Designing a nanobody against ribosome-binding factor A

The target is ribosome-binding factor A from a Bryobacterales bacterium: MDVRRSARVAEAIRDELTELIGFELTDPRLKGVSVSRVEVSPDMRHASVLMVVPGSEAEQKTALNALDHAAPHLRHQLATRLDLRRTPELGFAIERWEEAPERVQILLQRAKKTRGRG

The starting nanobody, numbered sequentially along its chain, is: QVQLQESGGGLVQAGGSLRLSCAASGRTFGPAAMGWFRQAPGKEREFVAAISWSSGTTKYVDSVKGRFTISRDNSKNTVYLEMNSLKPEDTAVYYCGARRILSDSWDDPDSVDYWGQGTQVTVSS

All structures here, and the binding outcomes drawn from them, are computed rather than measured.

Candidate 1. F29Q+D104E is predicted to weaken binding greatly relative to the starting design, which remains the parent until a candidate betters it. In the parent, CDR1 Phe29 grazes target Ser48 and Gly91, and CDR3 Asp104 forms a salt bridge with target Arg96. The candidate has no reliable pose, so contacts cannot show whether the lost ring or the longer acid matters more.

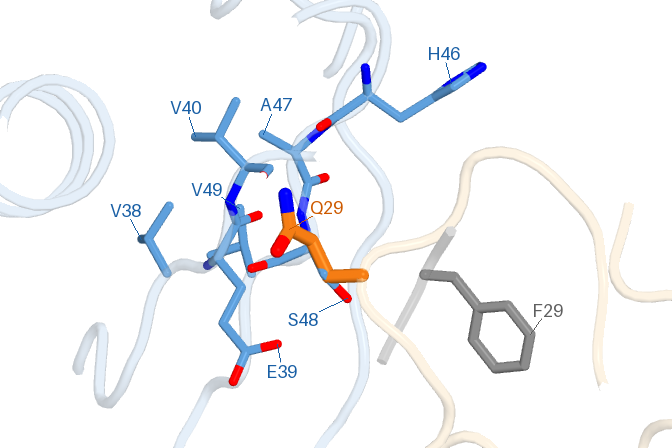
F29Q is overlaid on the parent's pose, with the old side chain gray, the new one orange and target residues, including His46 and Ser48, blue. Here and below, any dashes link polar atoms that lie close in one sampled model; the description keeps to bonds found in a majority of the models.

Candidate 2. T28I+I101F is predicted to impair binding severely. The parent's Thr28 only brushes target His46, whereas its Ile101 rests against target Ile94 and the helical residues Gln60, Lys61 and Leu64. A phenyl ring may be too bulky there, though no dependable pose is available to check.

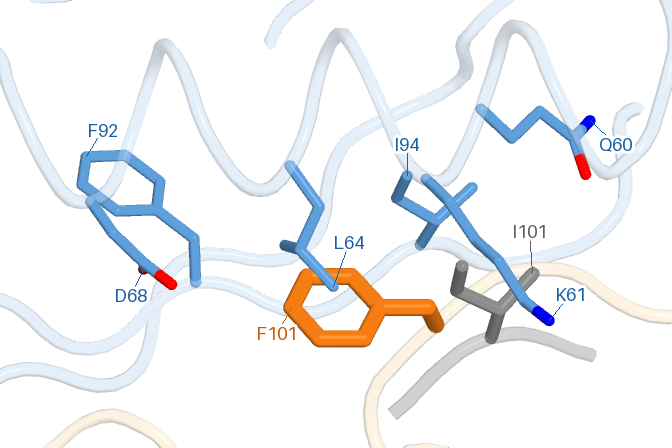
I101F is laid onto the parent's pose near target Gln60, Lys61, Leu64 and Ile94.

Candidate 3. R100Y+I101Y is predicted to weaken binding sharply. The parent's Arg100 lies against target Leu64, pairs with Asp68 and hydrogen-bonds to the backbone of Phe92, while its own backbone bonds to that of target Ile94. The candidate cannot be placed with confidence. Lost charge at 100 and crowding at 101 are both plausible causes.

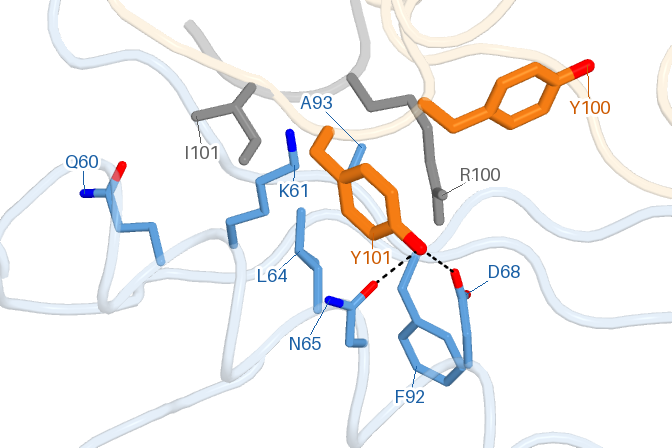
R100Y and I101Y appear with target Lys61, Leu64, Asp68 and Phe92.

Candidate 4. P31L+I101V is predicted to strengthen binding and becomes the parent. Binder Val101 keeps target Lys61 and Ile94 but exchanges Gln60 and Leu64 for Glu57, while position 31 moves its faint contact from target Leu50 to Ala93. The pose shifts: binder Phe29 gains target Glu89 and Leu90, and binder Leu102 gains a backbone hydrogen bond with target Arg96. Binder Gly30, Ser52 and Ser54 lose their respective hydrogen bonds or packing with target Ser48, Glu99 and Arg37. The smaller valine may let the loops settle differently, but neither mutation is tested alone.

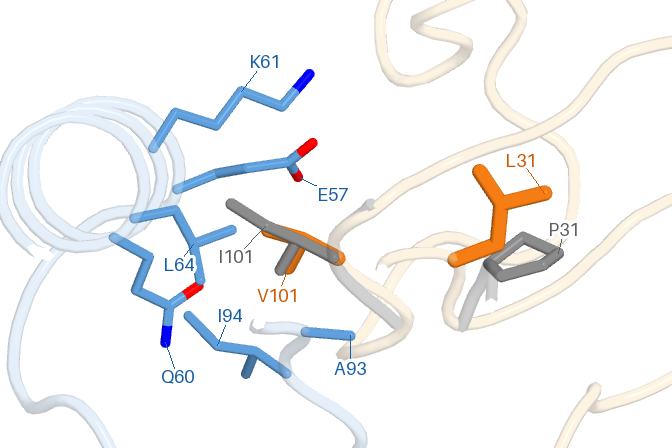
P31L and I101V are shown near target Glu57, Lys61, Ala93 and Ile94, with the old binder laid onto the new pose.

Candidate 5. A32N+D108S is predicted to impair binding greatly. Binder position 32 gives up a light touch on target Ala93 and Ile94, and position 108 has no lasting contact before or after. The pose moves, and binder Asp113 loses its salt bridge with target Lys61, suggesting an indirect effect.

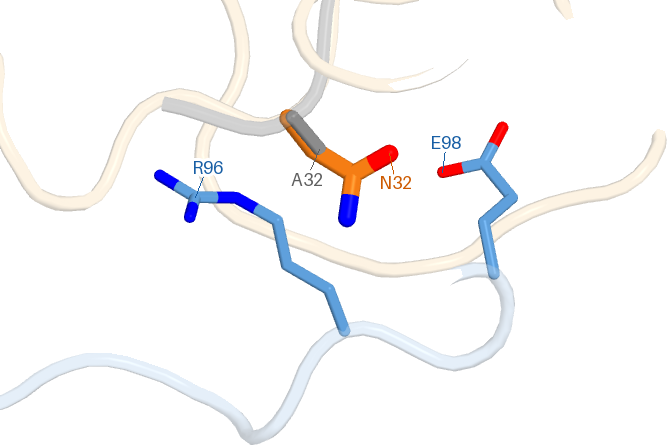
A32N is shown with target Arg96 and Glu98, the old binder overlaid on the new pose.

Candidate 6. With V101D+D107E, binding is predicted to weaken. Binder Asp101 touches target Gln60 and Ile94 but loses valine's contacts with Glu57 and Lys61, while position 107 stays off the interface. Binder Ser52 regains target Glu99, and binder Leu102 leaves target Glu95. An acid probably sits poorly beside the target's hydrophobic Ile94 and acidic Glu57.

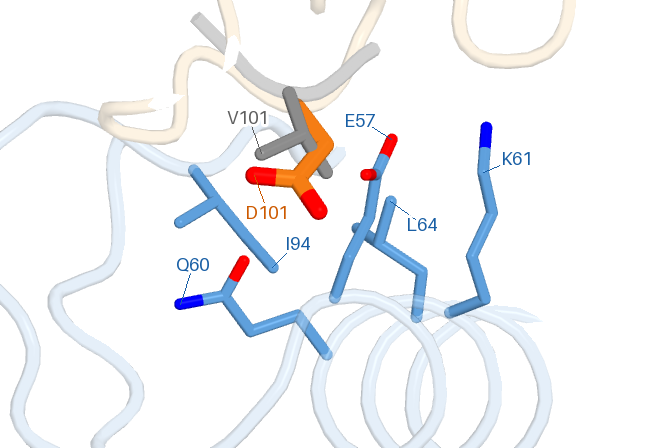
V101D appears among target Glu57, Gln60, Lys61 and Ile94.

Candidate 7. F29E+S52R is predicted to impair binding severely. Binder Glu29 retains target His46, Gly91 and the bond to Ser48, but loses the ring's contacts with Glu89 and Leu90. In CDR2, Arg52 replaces a hydrogen bond to target Glu95 with salt bridges to Glu95 and Glu99. The lost packing may outweigh these, or arginine may carry its own cost.

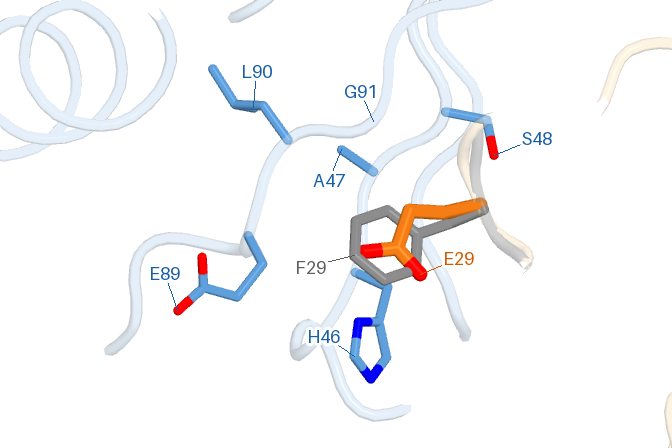
F29E is drawn beside target His46, Ser48, Glu89, Leu90 and Gly91.

Candidate 8. L102K+D107Y is predicted to weaken binding. Binder Lys102 pairs with target Glu99 but gives up packing against Glu95 and the backbone bond to Arg96. Binder position 107 still makes no stable contact. New polar links from binder Arg99 and Ser105 to target Glu57, and from binder Asp104 to target Arg96, apparently do not compensate.

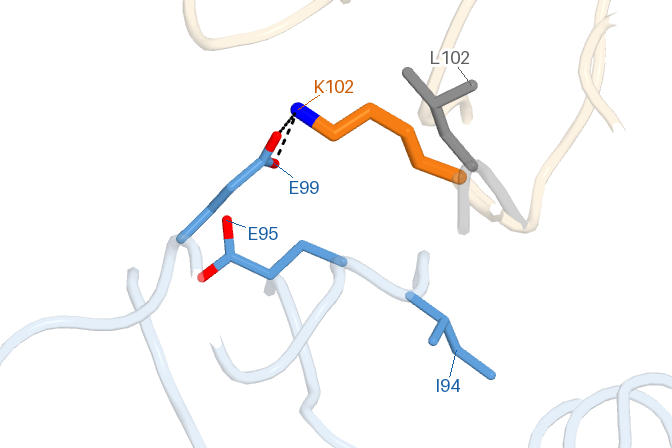
L102K is shown with target Ile94, Glu95 and Glu99.

Candidate 9. For L31G+R99Y, binding is predicted to weaken greatly. The parent's Leu31 and Arg99 only skim target Ala93 and Glu57, respectively, and the candidate has no trustworthy pose. Such faint contacts do not explain so large a loss.

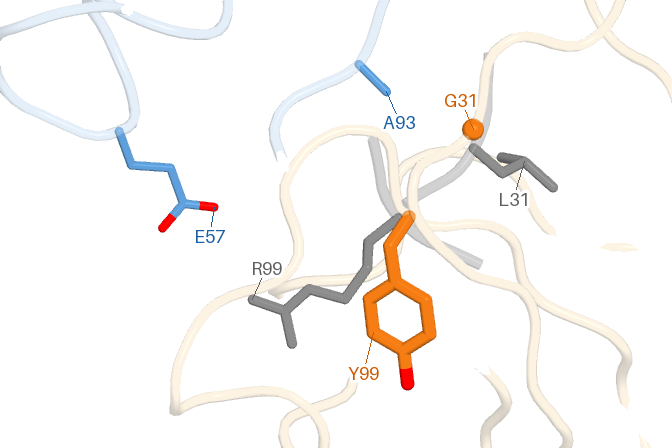
L31G and R99Y appear with target Glu57 and Ala93.

Candidate 10. V101F+S103F is predicted to impair binding sharply. The parent's Val101 fits against target Glu57, Lys61 and Ile94, while its Ser103 lightly meets Glu57 and Arg96. No reliable pose emerges, as in the earlier candidates with a ring at 101. This suggests limited room, although a second mutation accompanies the ring each time.

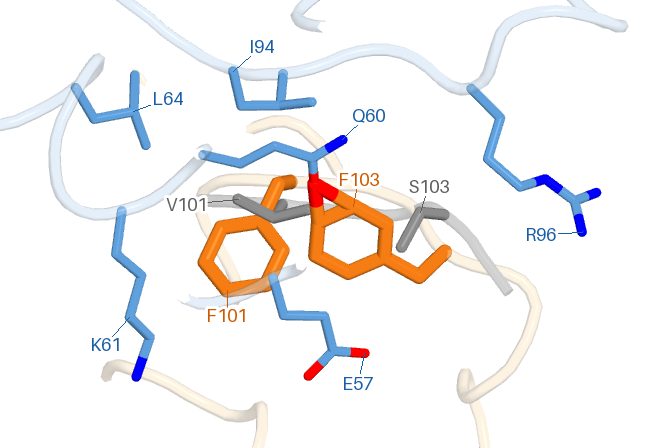
V101F and S103F are drawn near target Glu57, Lys61, Ile94 and Arg96.

Candidate 11. F29D+D104Q is predicted to weaken binding greatly. The parent's Phe29 spreads across target His46, Glu89, Leu90 and Gly91, whereas its Asp104 now hardly reaches target Arg96. The candidate's pose is uncertain, but a short acid would be expected to cover that strand surface poorly and repel target Glu89.

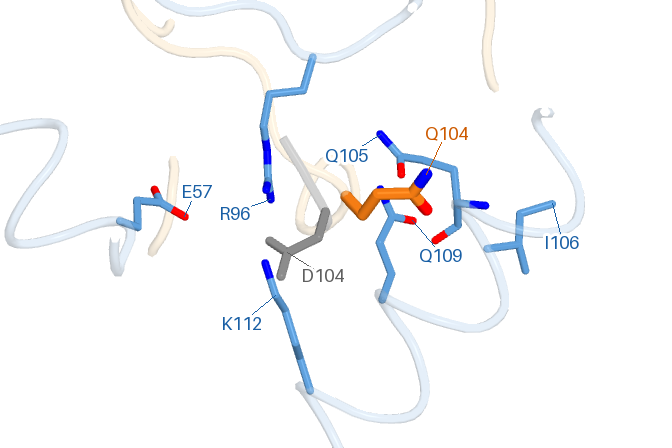
D104Q is overlaid on the parent's pose with target residues including Glu57 and Arg96.

Candidate 12. S54T+L102K is predicted to impair binding. Binder position 54 trades hydrogen bonds with target Arg37 and Glu95 for contact with Leu50. Binder Lys102 again pairs with target Glu99 and loses the Arg96 backbone bond. Salt bridges also form from binder Arg99 and Asp104 to target Glu57 and Arg96, respectively, so added ion pairs need not mean a better design.

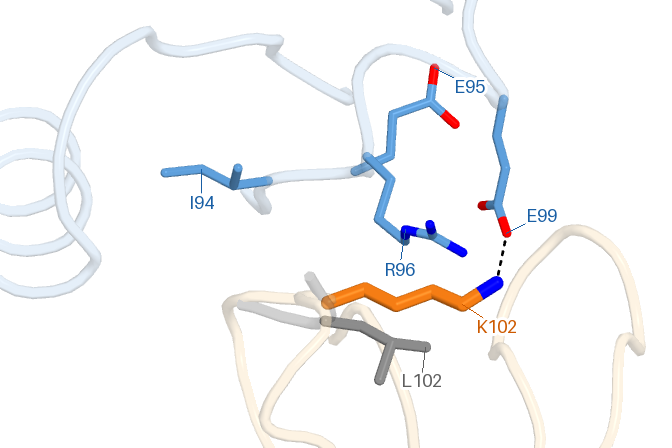
L102K appears beside target Ile94, Glu95, Arg96 and Glu99.

Candidate 13. With F29K+D108E, binding is predicted to weaken. Binder Lys29 lies against target His46 and Ser48 but loses Glu89, Leu90 and Gly91, while position 108 remains out of contact. Binder Val101 and Leu102 also lose contacts, though Ser52 and Asp104 gain polar ones. Amide, acidic and basic replacements at 29 have all accompanied losses, which suggests that the ring matters.

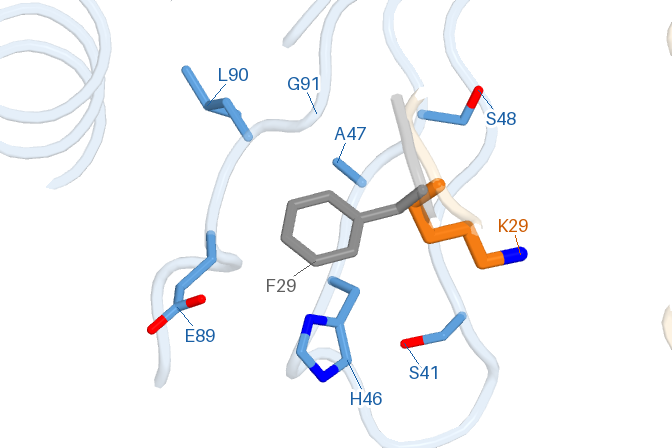
F29K is shown with target His46, Ser48, Glu89, Leu90 and Gly91.

Candidate 14. L31G+S54G is predicted to impair binding severely. It removes the binder's Ser54 hydroxyl, near target Arg37 and Glu95, and the side chain of Leu31, which grazes target Ala93. No credible pose results. Glycine may make the loops too flexible, which would also fit candidate 9.

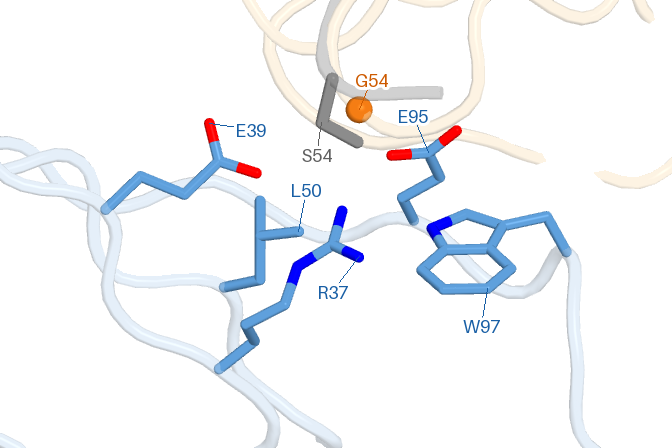
S54G is laid onto the parent's pose near target Arg37, Glu39, Leu50 and Glu95.

Candidate 15. S54Y+V101T is predicted to weaken binding. Binder Tyr54 meets target Leu50 and Ala93 instead of making serine's hydrogen bonds. Binder Thr101 bonds to target Glu57 but leaves Ile94, and neighboring Leu102 loses its hold on target Glu95 and Arg96. Threonine is about the size of valine, so any cost at 101 probably reflects polarity.

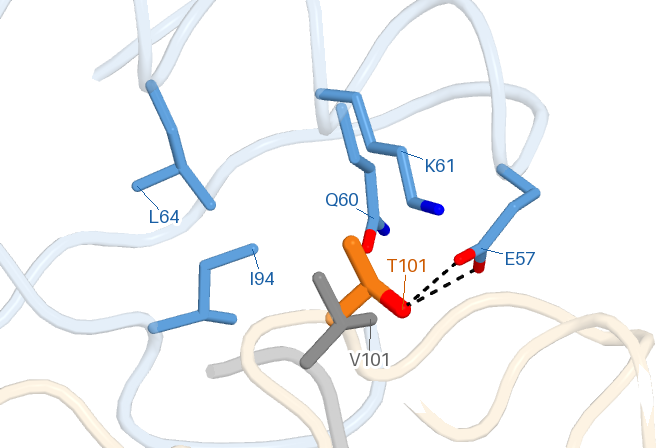
V101T is drawn among target Glu57, Gln60, Lys61 and Ile94.

Candidate 16. T57I+L102Y is predicted to improve binding, replacing candidate 4 as the parent. Binder Thr57 has no stable contact, but Ile57 reaches target Trp97, as binder Trp106 now does too. Binder Tyr102 preserves the backbone bonds to target Ile94 and Arg96 and the contact with Glu95. Binder Arg100 and Ser105 gain hydrogen bonds to target Asn65 and Glu57, respectively. Covering the target's tryptophan plausibly helps, though the two mutations' effects cannot be separated.

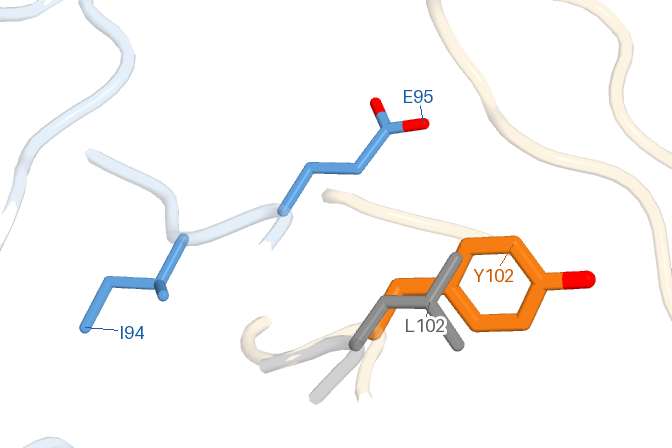
L102Y appears beside target Ile94 and Glu95.

Candidate 17. R100Y+D113E is predicted to weaken binding greatly. The parent's Arg100 and Asp113 form salt bridges with Asp68 and Lys61, respectively, on the target helix. Tyrosine cannot keep the first, and the longer glutamate may misalign the second. As in candidate 3, no dependable pose is found, casting suspicion on the shared R100Y.

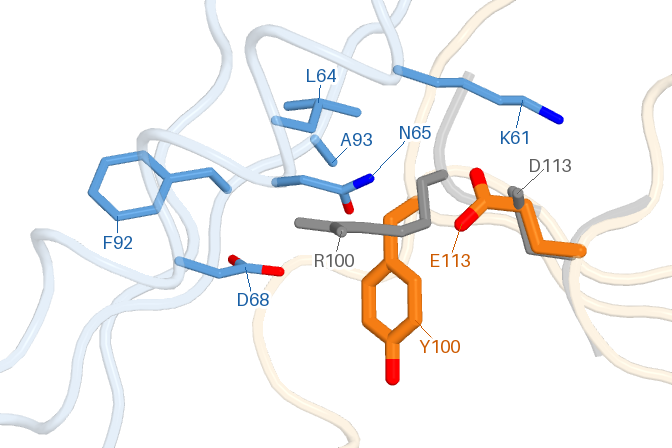
R100Y and D113E are overlaid on the parent's pose near target Lys61, Leu64, Asp68 and Phe92.

Candidate 18. G30S+S103N is predicted to strengthen binding, and both mutations are kept. Binder Ser30 settles against target Gly91, which glycine only brushes. Binder position 103 exchanges contact with target Arg96 for a hydrogen bond to Glu57, and binder Asp104 gains one to the backbone of target Glu98. Bonds from binder Ser54 to target Arg37 and from binder Arg100 to target Asn65 disappear. Either small polar replacement may refine the fit.

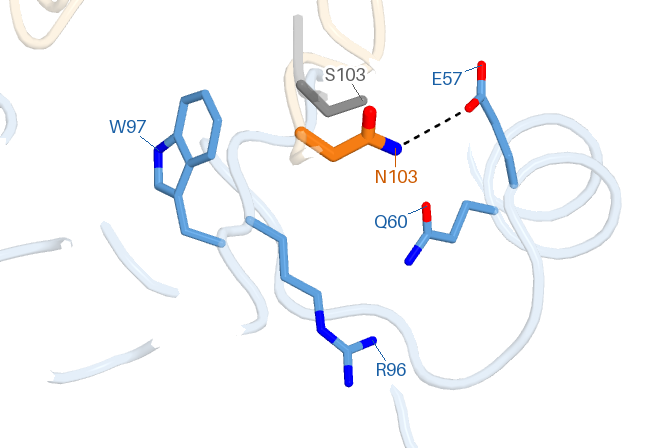
S103N is shown with target Glu57, Gln60, Arg96 and Trp97.

The best design is candidate 18, which carries G30S+P31L+T57I+I101V+L102Y+S103N. Its interface is confidently modelled, and the combined mutations are predicted to improve binding greatly over the start.

Its sequence is: QVQLQESGGGLVQAGGSLRLSCAASGRTFSLAAMGWFRQAPGKEREFVAAISWSSGITKYVDSVKGRFTISRDNSKNTVYLEMNSLKPEDTAVYYCGARRVYNDSWDDPDSVDYWGQGTQVTVSS

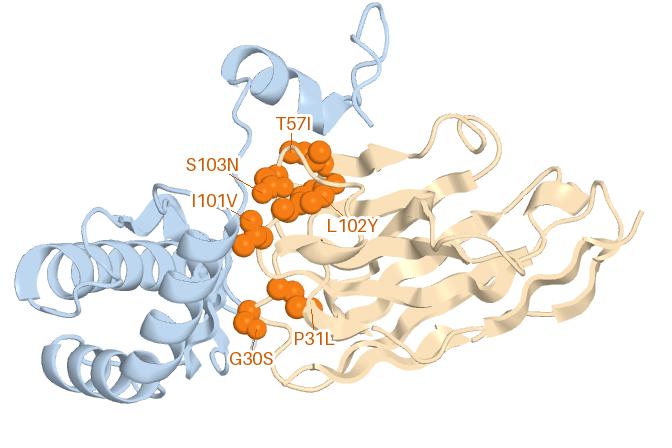
The final complex shows the target in pale blue and the binder in pale orange, with side chains that differ from the start as orange spheres.

The predictions favor a binder whose CDR3 spans the target's helix and the loop from Ile94 to Glu98. Binder Arg100 supplies a long, positive side chain for target Leu64 and Asp68, and binder Asp113 an acid for target Lys61. Position 101 does best with a small hydrophobic residue such as valine. Leucine or tyrosine at 102 supports backbone pairing with target Ile94 and Arg96, and asparagine at 103 offers a hydrogen bond to target Glu57.

Around this core, the favored binder lays aromatic Phe29 across the target's strands, pairs Arg27 with target Glu89, and covers target Trp97 with Ile57, Tyr102 and Trp106. Small hydroxyl side chains at binder positions 52, 54 and 55 suit target Glu95 and Glu39.

Because mutations come in pairs, these preferences remain inferences. In the binder, the predictions disfavor aromatic or polar residues at 101, lysine at 102, glycine at 31, polar or charged replacements for Phe29, tyrosine in place of Arg100, and the replacements tried for Ser54. They also disfavor gaining salt bridges at the expense of close packing and backbone hydrogen bonds.